The target was an N-acetyltransferase family protein from Enterobacterales.

Target sequence: MIIRKATSEDLNAVCSIYNYAIVNTAATFDTEEKSPEYFMEFINNSEFFHYLCVAIDNGIVTGFAGLYPFSRRKAYAGLSELTCYVNPEYHGQSLGTEMCRHVNDYAEHSGLNTVLALFNSNNTPMRKICEHLGYTPRGEMVEVAFKQGQYQSLKIYQKHFRRK

Starting antibody Fv, with the heavy chain (HC) and light chain (LC) each numbered sequentially: VH: EVQLVESGGGLVQPGGSLRLSCAASGFTDEYVIDNWVRQAPGKGLEWVGQILTKRSKYTTHYAESVKGRFTISRDDSKNSLYLQMNSLKTEDTAVYYCARKAIFDEGRFYWGQGTTVTVSS VL: DIVMTQTPLSLSVTPGQPASISCKSSQSLLSIRGGNYLNWVLQKPGQSPQRLIYEASNRDSGVPDRFSGSGSGTDFTLKISRVEAEDVGVYYCMQDFSGLTFGQGTKLEIK

Co-folded model of the target and the binder:
């Protein structure tokens, strides 16, 4: 397994993984499928800090993870949000942990102050990844999204990087 | 208040080199993306290239028509943006503008007044 | 590379009448944060370019409210509800998603 920065050639696979989650799960609160161009912003570093990496196994994209800005306000320039999704055919391989570790390391060495992880409260794998990687729980927003015929809750976890 | 001023334009022969400068003043942070844009006589605006923020490691991007011949750099300690132009062609004749995107000023673009480059035998 | 296609390339308008300019992008300019990387720029005769509209629909400081922008994704429109003599110049749509690219320009003249 190799984890590397994504290129434009990876975006069809990234988009397929994310659209599976949109259509088949409540792991994302998005309800409309995306095109590969949607993900170009993650690798096009023009305004705010973005990052996208892919996990590759035998030439196949098995997952993606990245960072995107929390807010356009200058005060939040050091704050990014974590995204992480695994190809459903490759689950159970600790892939999410290794991708998120890679992304956190990149965030720290790029001078970000904080990374937030926001995920469905029922997403136990993501909670365990965050706890393993040293994220601190910061709260839960109860029943804030409607998907799959019911209201979904959102957990908030934070990784804060030590200031030098 | 905020100002961009280009300089270094002039007459040069095909194959020659020229270095343009853009002096910036009045900006309050370094969250800026700088661009060079040119306009040939009687033509529209054409992007030449850009240099990204310090956080983005000053990454540069270029239009295909100038790639390999032009180099953009920025010295934040001098509040200056540069365009090194090599292997100039007659089709490079244009007014050259610097254009700065101030990310935290509503993404507002600030434009200089331009400097003229003429490439002619 | 993102291609911006602008129509019409020329407009001759009677003062007080509306004008409309279309811009199409070869790919979506919609941000994951919900804004569009689309600007409208005016170059008056003998002047440097100046921005009129940012994020497709927001007027820049000092721009009269007779100017309005609309659209999302790949299709965008600039409208002038009542053209005035000072509106003469060349109007460009400009994407700032990846580098900058400009439409061909629309020359606005008073009839």
């Amino acid at each position: 397994m190799i984890i590397r920065k994504a290129t434009s050639e990876d975006l069809n696979a990234v988009c397929s993984i994310y659209n599976y989650a949109i259509v088949n799960t409540a792991a994302t609160f998005d309800t409309e499928e995306k095109s590969p161009e949607y993900f170009m912003e993650f690798i096009n570093n023009s305004e705010f800090f973005h990052y996208l990496c892919v996990a590759i196994d035998n030439g196949i994209v098995t997952g993606f993870a990245g960072l995107y800005p929390f807010s356009r306000r200058k005060a939040y320039a050091g704050l990014s949000e974590l995204t992480c999704y695994v190809n459903p055919e490759y689950h159970g391989q600790s892939l999410g942990t290794e991708m998120c570790r890679h992304v956190n390391d990149y965030a720290e060495h790029s001078g970000l102050n904080t990374v937030l992880a926001l995920f469905n409260s029922n997403n136990t794998p993501m909670r365990k990844i965050c706890e393993h990687l040293g994220y601190t729980p910061r709260g839960e927003m109860v029943e804030v999204a409607f998907k799959q015929g019911q209201y979904q809750s959102l957990k908030i976890y934070q990784k804060h990087f030590r200031r030098k | 208040e905020v100002q961009l001023v280009e300089s270094g334009g002039g007459l040069v022969q095909p194959g020659g080199s020229l270095r343009l400068s853009c002096a910036a003043s009045g900006f309050t942070d370094e969250y800026v993306i700088d661009n060079w844009v040119r306009q040939a006589p009687g033509k529209g605006l054409e992007w030449v290239g850009q240099i990204l923020t310090k956080r983005s490691k000053y990454t540069t991007h270029y239009a295909e028509s100038v790639k390999g011949r032009f180099t953009i750099s920025r010295d934040d300690s001098k509040n200056s943006l540069y365009l090194q132009m090599n292997s100039l062609k007659t089709e490079d004749t244009a007014v050259y503008y610097c254009a700065r995107k101030a990310i935290f000023d509503e993404g507002r673009f600030y434009w200089g007044q331009g400097t003229t480059v003429t490439v002619s035998s | 590379d993102i291609v911006m296609t602008q129509t019409p390339l020329s407009l001759s308008v009677t003062p007080g009448q509306p004008a409309s300019i279309s811009c199409k992008s070869s790919q979506s300019l919609l941000s994951i944060r919900g804004g569009n990387y689309l600007n409208w720029v005016l170059q008056k005769p003998g002047q440097s370019p100046q921005r009129l509209i940012y994020e497709a629909s927001n007027r820049d400081s000092g721009v009269p409210d007779r100017f309005s922008g609309s659209g999302s994704g790949t299709d965008f429109t600039l409208k002038i509800s009542r053209v005035e003599a000072e509106d003469v110049g060349v109007y460009y749509c400009m994407q700032d998603f990846s580098g900058l690219t400009f439409g061909q320009g629309t020359k606005l003249e008073i009839k």

All structures here were computer models, and every effect on binding was predicted from them rather than measured.

The first mutant, HC Lys101Tyr, had an unfavorable predicted effect on binding. In the parent sequence, this CDR-H3 lysine lay against target Glu47 and formed a salt bridge with it. The mutant could not be placed on the target with confidence, so its contacts were unknown, but a neutral aromatic ring probably made a poor substitute for a positive charge beside a carboxylate.

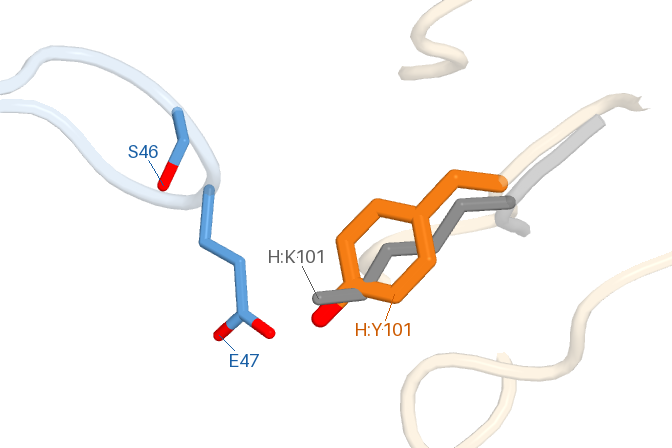
HC Lys101Tyr laid onto the parent pose near target Ser46 and Glu47, with the old side chain gray, the new one orange and target residues blue. In every panel, a dashed line is a polar contact in that particular model; only those that persist from model to model count as bonds in the text.

The LC Ser31Thr mutant was predicted to bind more weakly than the parent sequence. The serine, in CDR-L1, hydrogen bonded to target Glu41, whereas the threonine version gave no reliable pose. Since threonine retains a hydroxyl, its extra methyl group may have crowded the site or turned that hydroxyl away from its partner.

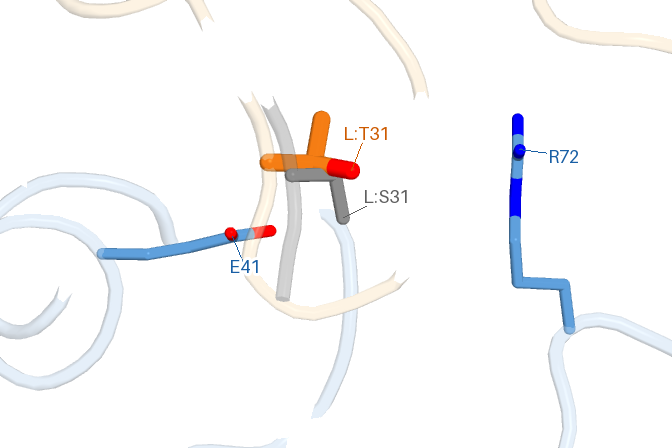
LC Ser31Thr with target Glu41 and Arg72.

HC Lys101Gly was expected to weaken the complex with the target. Glycine left no side chain to pair with target Glu47, and the binding geometry became uncertain. With both a large and a tiny neutral residue faring worse here, the missing charge seemed a likelier cause than size, although glycine could also have loosened the loop.

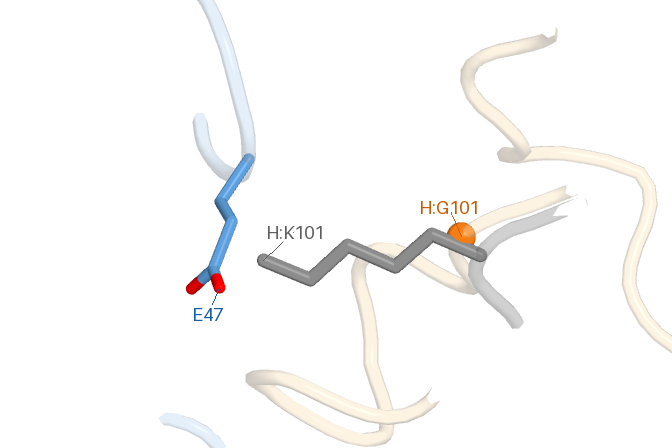
HC Lys101Gly laid onto the parent pose beside target Glu47.

For HC Tyr31Trp, the computed effect on binding was unfavorable. This CDR-H1 tyrosine rested against target Ala77. No trustworthy arrangement emerged with tryptophan, so a poor fit of the larger ring was only a guess at the cause.

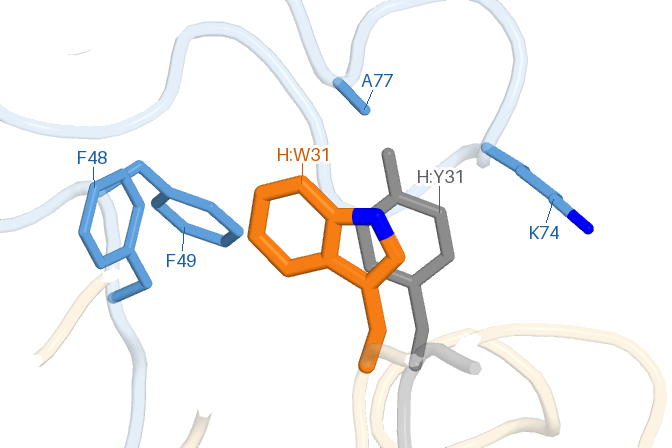
HC Tyr31Trp with target Phe48, Phe49, Lys74 and Ala77.

The LC Tyr37Asn mutant was modelled as a weaker binder than the parent sequence. The CDR-L1 tyrosine hydrogen bonded to target Glu41 while packing against both Glu41 and Glu47. The mutant had no dependable pose. Asparagine can also form hydrogen bonds, but it presumably lacked the reach and broad surface of the ring.

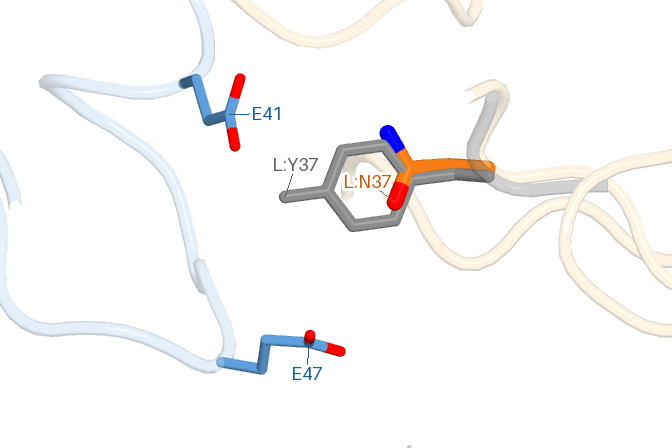
LC Tyr37Asn with target Glu41 and Glu47.

LC Arg33Ser was expected to loosen the complex. From CDR-L1, the arginine hydrogen bonded to the backbone of target Pro69 and Phe70 and leaned on the proline. Its long side chain ends in donors well suited to backbone carbonyls. Serine was probably too short to do the same, though its placement was too uncertain to confirm this.

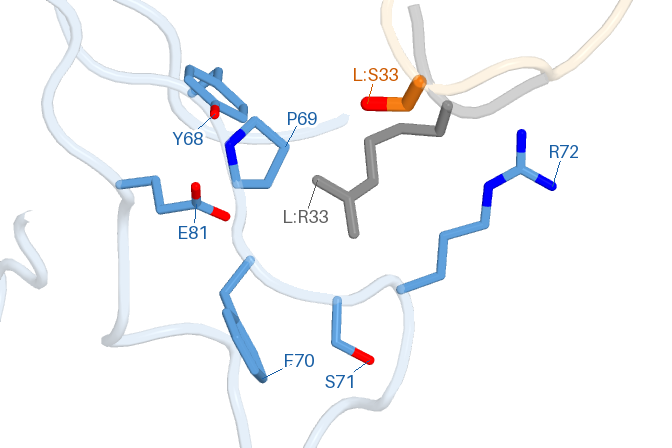
LC Arg33Ser laid onto the parent pose near target Tyr68, Pro69, Phe70, Arg72 and Glu81.

The prediction for HC Arg55Pro was unfavorable for binding. This CDR-H2 arginine packed against target Phe49 and hydrogen bonded to the backbone of target Ala77. The proline mutant yielded no convincing model of the complex. Proline has no side-chain donor and restricts the backbone, and either property could have contributed.

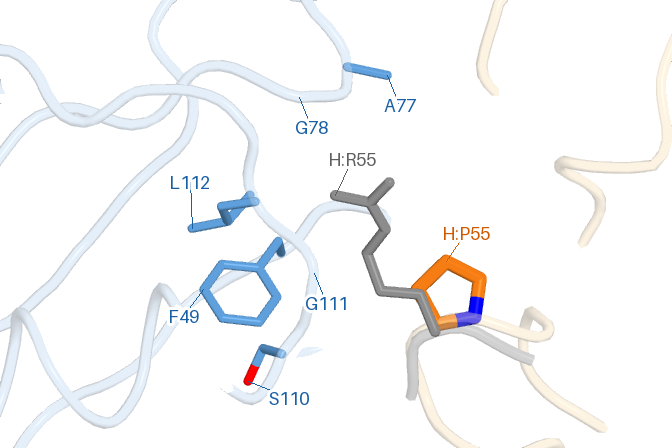
HC Arg55Pro with target Phe49, Ala77, Ser110 and Leu112.

The LC Ser31Tyr mutant was predicted to hold the target less tightly than the parent sequence. Whether the serine's hydrogen bond to target Glu41 had any counterpart was unclear, because the pose was unresolved. Both threonine and tyrosine had kept a hydroxyl while adding bulk, which suggested that small size mattered here.

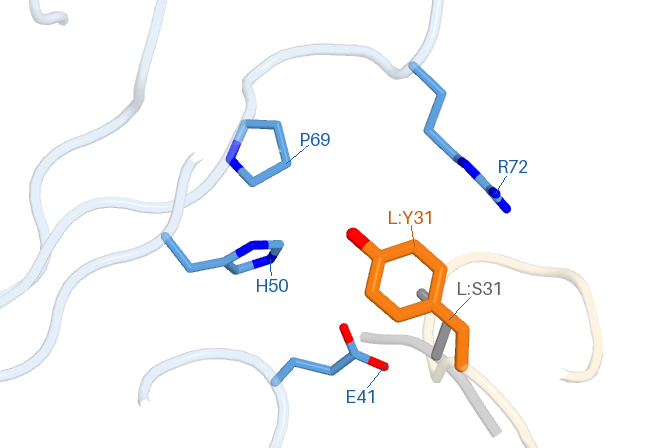
LC Ser31Tyr with target Glu41, His50, Pro69 and Arg72.

HC Lys101Arg was expected to strengthen the complex greatly. Oddly, the arginine made no consistent target contact in this model, whereas lysine had formed a salt bridge with target Glu47. That glutamate was instead engaged by CDR-H2, where HC Thr53 gained packing and a hydrogen bond with it, and HC Ser56 also hydrogen bonded to it. HC Ile33 lost its contact with target Ser46.

Unlike tyrosine and glycine, arginine preserved the positive charge, consistent with a preference for a cation near this acidic residue. Its own contacts did not explain the size of the gain, which may have come from the rearrangement around Glu47. The replacement was carried forward into the parent sequence.

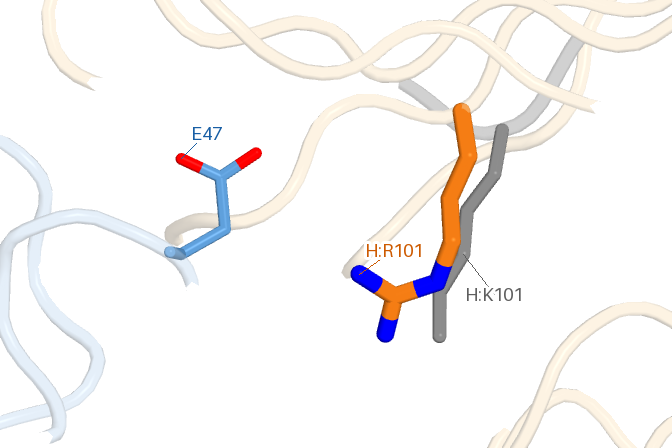
HC Lys101Arg with target Glu47.

On that background, the computed effect of LC Glu55Tyr on binding was strongly unfavorable. The CDR-L2 glutamate had formed a salt bridge with target Arg72, and the mutant could not be positioned reliably. Trading a complementary charge for a bulky neutral ring was the likely cost, and the glutamate stayed.

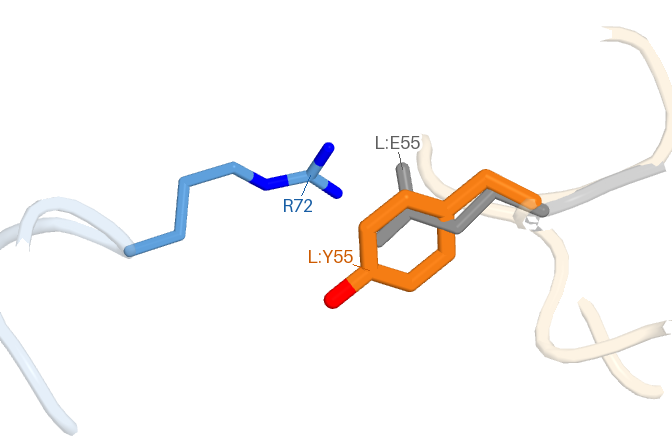
LC Glu55Tyr laid onto the parent pose beside target Arg72.

The LC Asp96Thr mutant was predicted to bind more strongly than the parent sequence. The aspartate, in CDR-L3, had no persistent contact with the target. Threonine packed against target Ser46 and Glu47, made a backbone-to-backbone hydrogen bond with Ser46 and hydrogen bonded to Glu47. Removing a negative charge plausibly let the loop approach the glutamate, with a small polar side chain suiting the closer fit.

The pose also shifted. HC Ile33 regained packing with target Ser46, HC Gln50 hydrogen bonded to the same serine, and HC Arg55 came back against target Phe49. Meanwhile, HC Tyr31 lost contact with target Lys74 and Ala77, and HC Thr53 lost its hydrogen bond to target Glu47. The benefit may therefore have been spread across the interface. This mutant became the parent sequence.

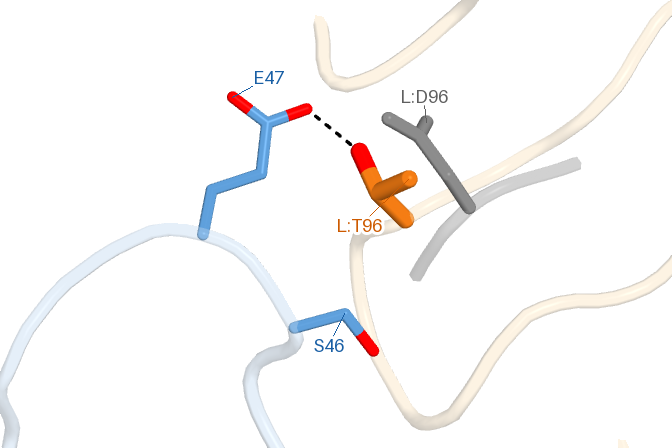
LC Asp96Thr with target Ser46 and Glu47.

LC Phe97Lys was expected to stabilize the complex. The CDR-L3 phenylalanine had lain against Tyr38, Met40 and Glu41 on a target helix. Lysine gave up Tyr38, kept the other packing and a hydrogen bond from its own backbone to target Asn45, and added a hydrogen bond to the backbone of target Glu37. Its methylene chain apparently replaced much of the ring's packing, while its amine may have suited the acidic surroundings, although no salt bridge appeared.

Nearby, LC Gln27 gained contact with target Met40, the LC Ser28 backbone hydrogen bonded to target Glu37, and LC Ser31 hydrogen bonded to target Arg72. LC Glu55 lost its packing against that arginine, and LC Ser98 lost a hydrogen bond to target Asn44. The lysine was kept in the parent sequence.

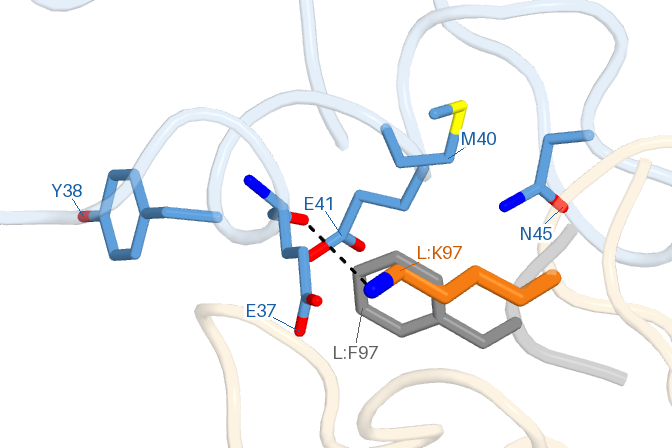
LC Phe97Lys with target Glu37, Tyr38, Met40, Glu41 and Asn45.

The modelled effect of LC Leu30Lys on binding was unfavorable. The CDR-L1 leucine only grazed target Glu41, and lysine found no lasting partner. On the other chain, HC Arg55 lost its hydrogen bond to the backbone of target Ala77 and its packing with target Leu112. The local contacts did not explain this well, though the leucine may have helped shape its loop. The replacement was dropped.

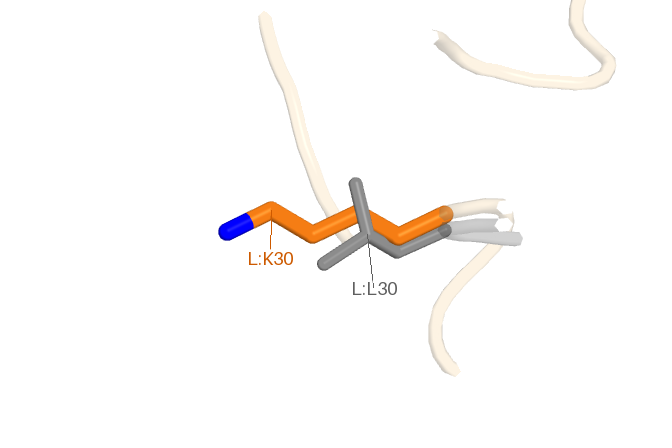
LC Leu30Lys, with no target residue close enough to be drawn.

The LC Ile32Phe mutant was predicted to bind far more weakly than the parent sequence. At this CDR-L1 position, both residues packed against target Tyr38, Glu41, Phe42 and Tyr68, and both hydrogen bonded to Glu41 through their backbone. The differences lay elsewhere. LC Gln27 left target Met40, LC Ser28 lost its bond to target Glu37, and target Asn44 exchanged a hydrogen bond with HC His61 for one with LC Ser98. The larger, rigid ring may have fitted this aromatic patch only by displacing its neighbors, but the contacts did not fully account for so large a drop. Isoleucine was retained.

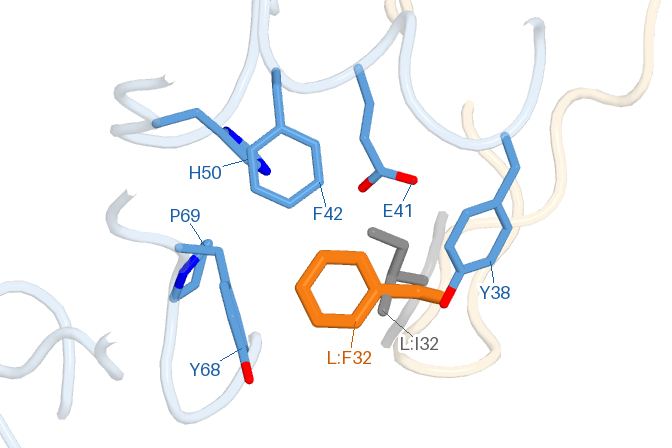
LC Ile32Phe with target Tyr38, Glu41, Phe42 and Tyr68.

The best design overall combined HC Lys101Arg with LC Asp96Thr/Phe97Lys. It was predicted to bind far better than the starting antibody, and its interface was modelled with confidence. In this complex, HC Arg101 did form a salt bridge with target Glu47.

Final sequence: VH: EVQLVESGGGLVQPGGSLRLSCAASGFTDEYVIDNWVRQAPGKGLEWVGQILTKRSKYTTHYAESVKGRFTISRDDSKNSLYLQMNSLKTEDTAVYYCARRAIFDEGRFYWGQGTTVTVSS VL: DIVMTQTPLSLSVTPGQPASISCKSSQSLLSIRGGNYLNWVLQKPGQSPQRLIYEASNRDSGVPDRFSGSGSGTDFTLKISRVEAEDVGVYYCMQTKSGLTFGQGTKLEIK

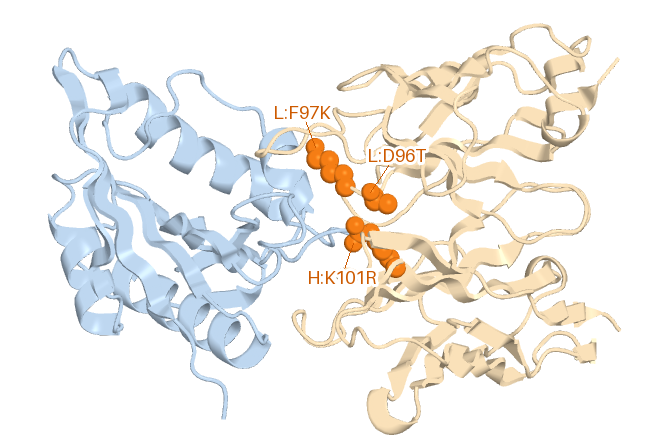
The whole final complex, with the target pale blue, the binder pale orange and the side chains that differ from the start as orange spheres.

Taken together, the predictions favored a binder that complemented the target's acidic helix and loop from Glu37 to Glu47. That meant a positive residue at HC 101, preferably arginine, a small neutral hydrogen-bonding residue such as threonine at LC 96, and lysine at LC 97 to combine packing with a polar tip. Around target Glu41 and the adjoining aromatic patch, they favored a small serine at LC 31, an aliphatic isoleucine at LC 32 and tyrosine at LC 37. Arginines at LC 33 and HC 55 reached the target backbone, while glutamate at LC 55 matched target Arg72.

The changes to avoid, by the same predictions, were removing those charged partners, shortening the long side chains at LC 33 and LC 37, keeping an acid at LC 96, and adding bulk at LC 31, LC 32 or HC 31. Extra positive charge was not favored everywhere, since lysine helped at LC 97, where it reached the target, and hurt at LC 30, where it did not.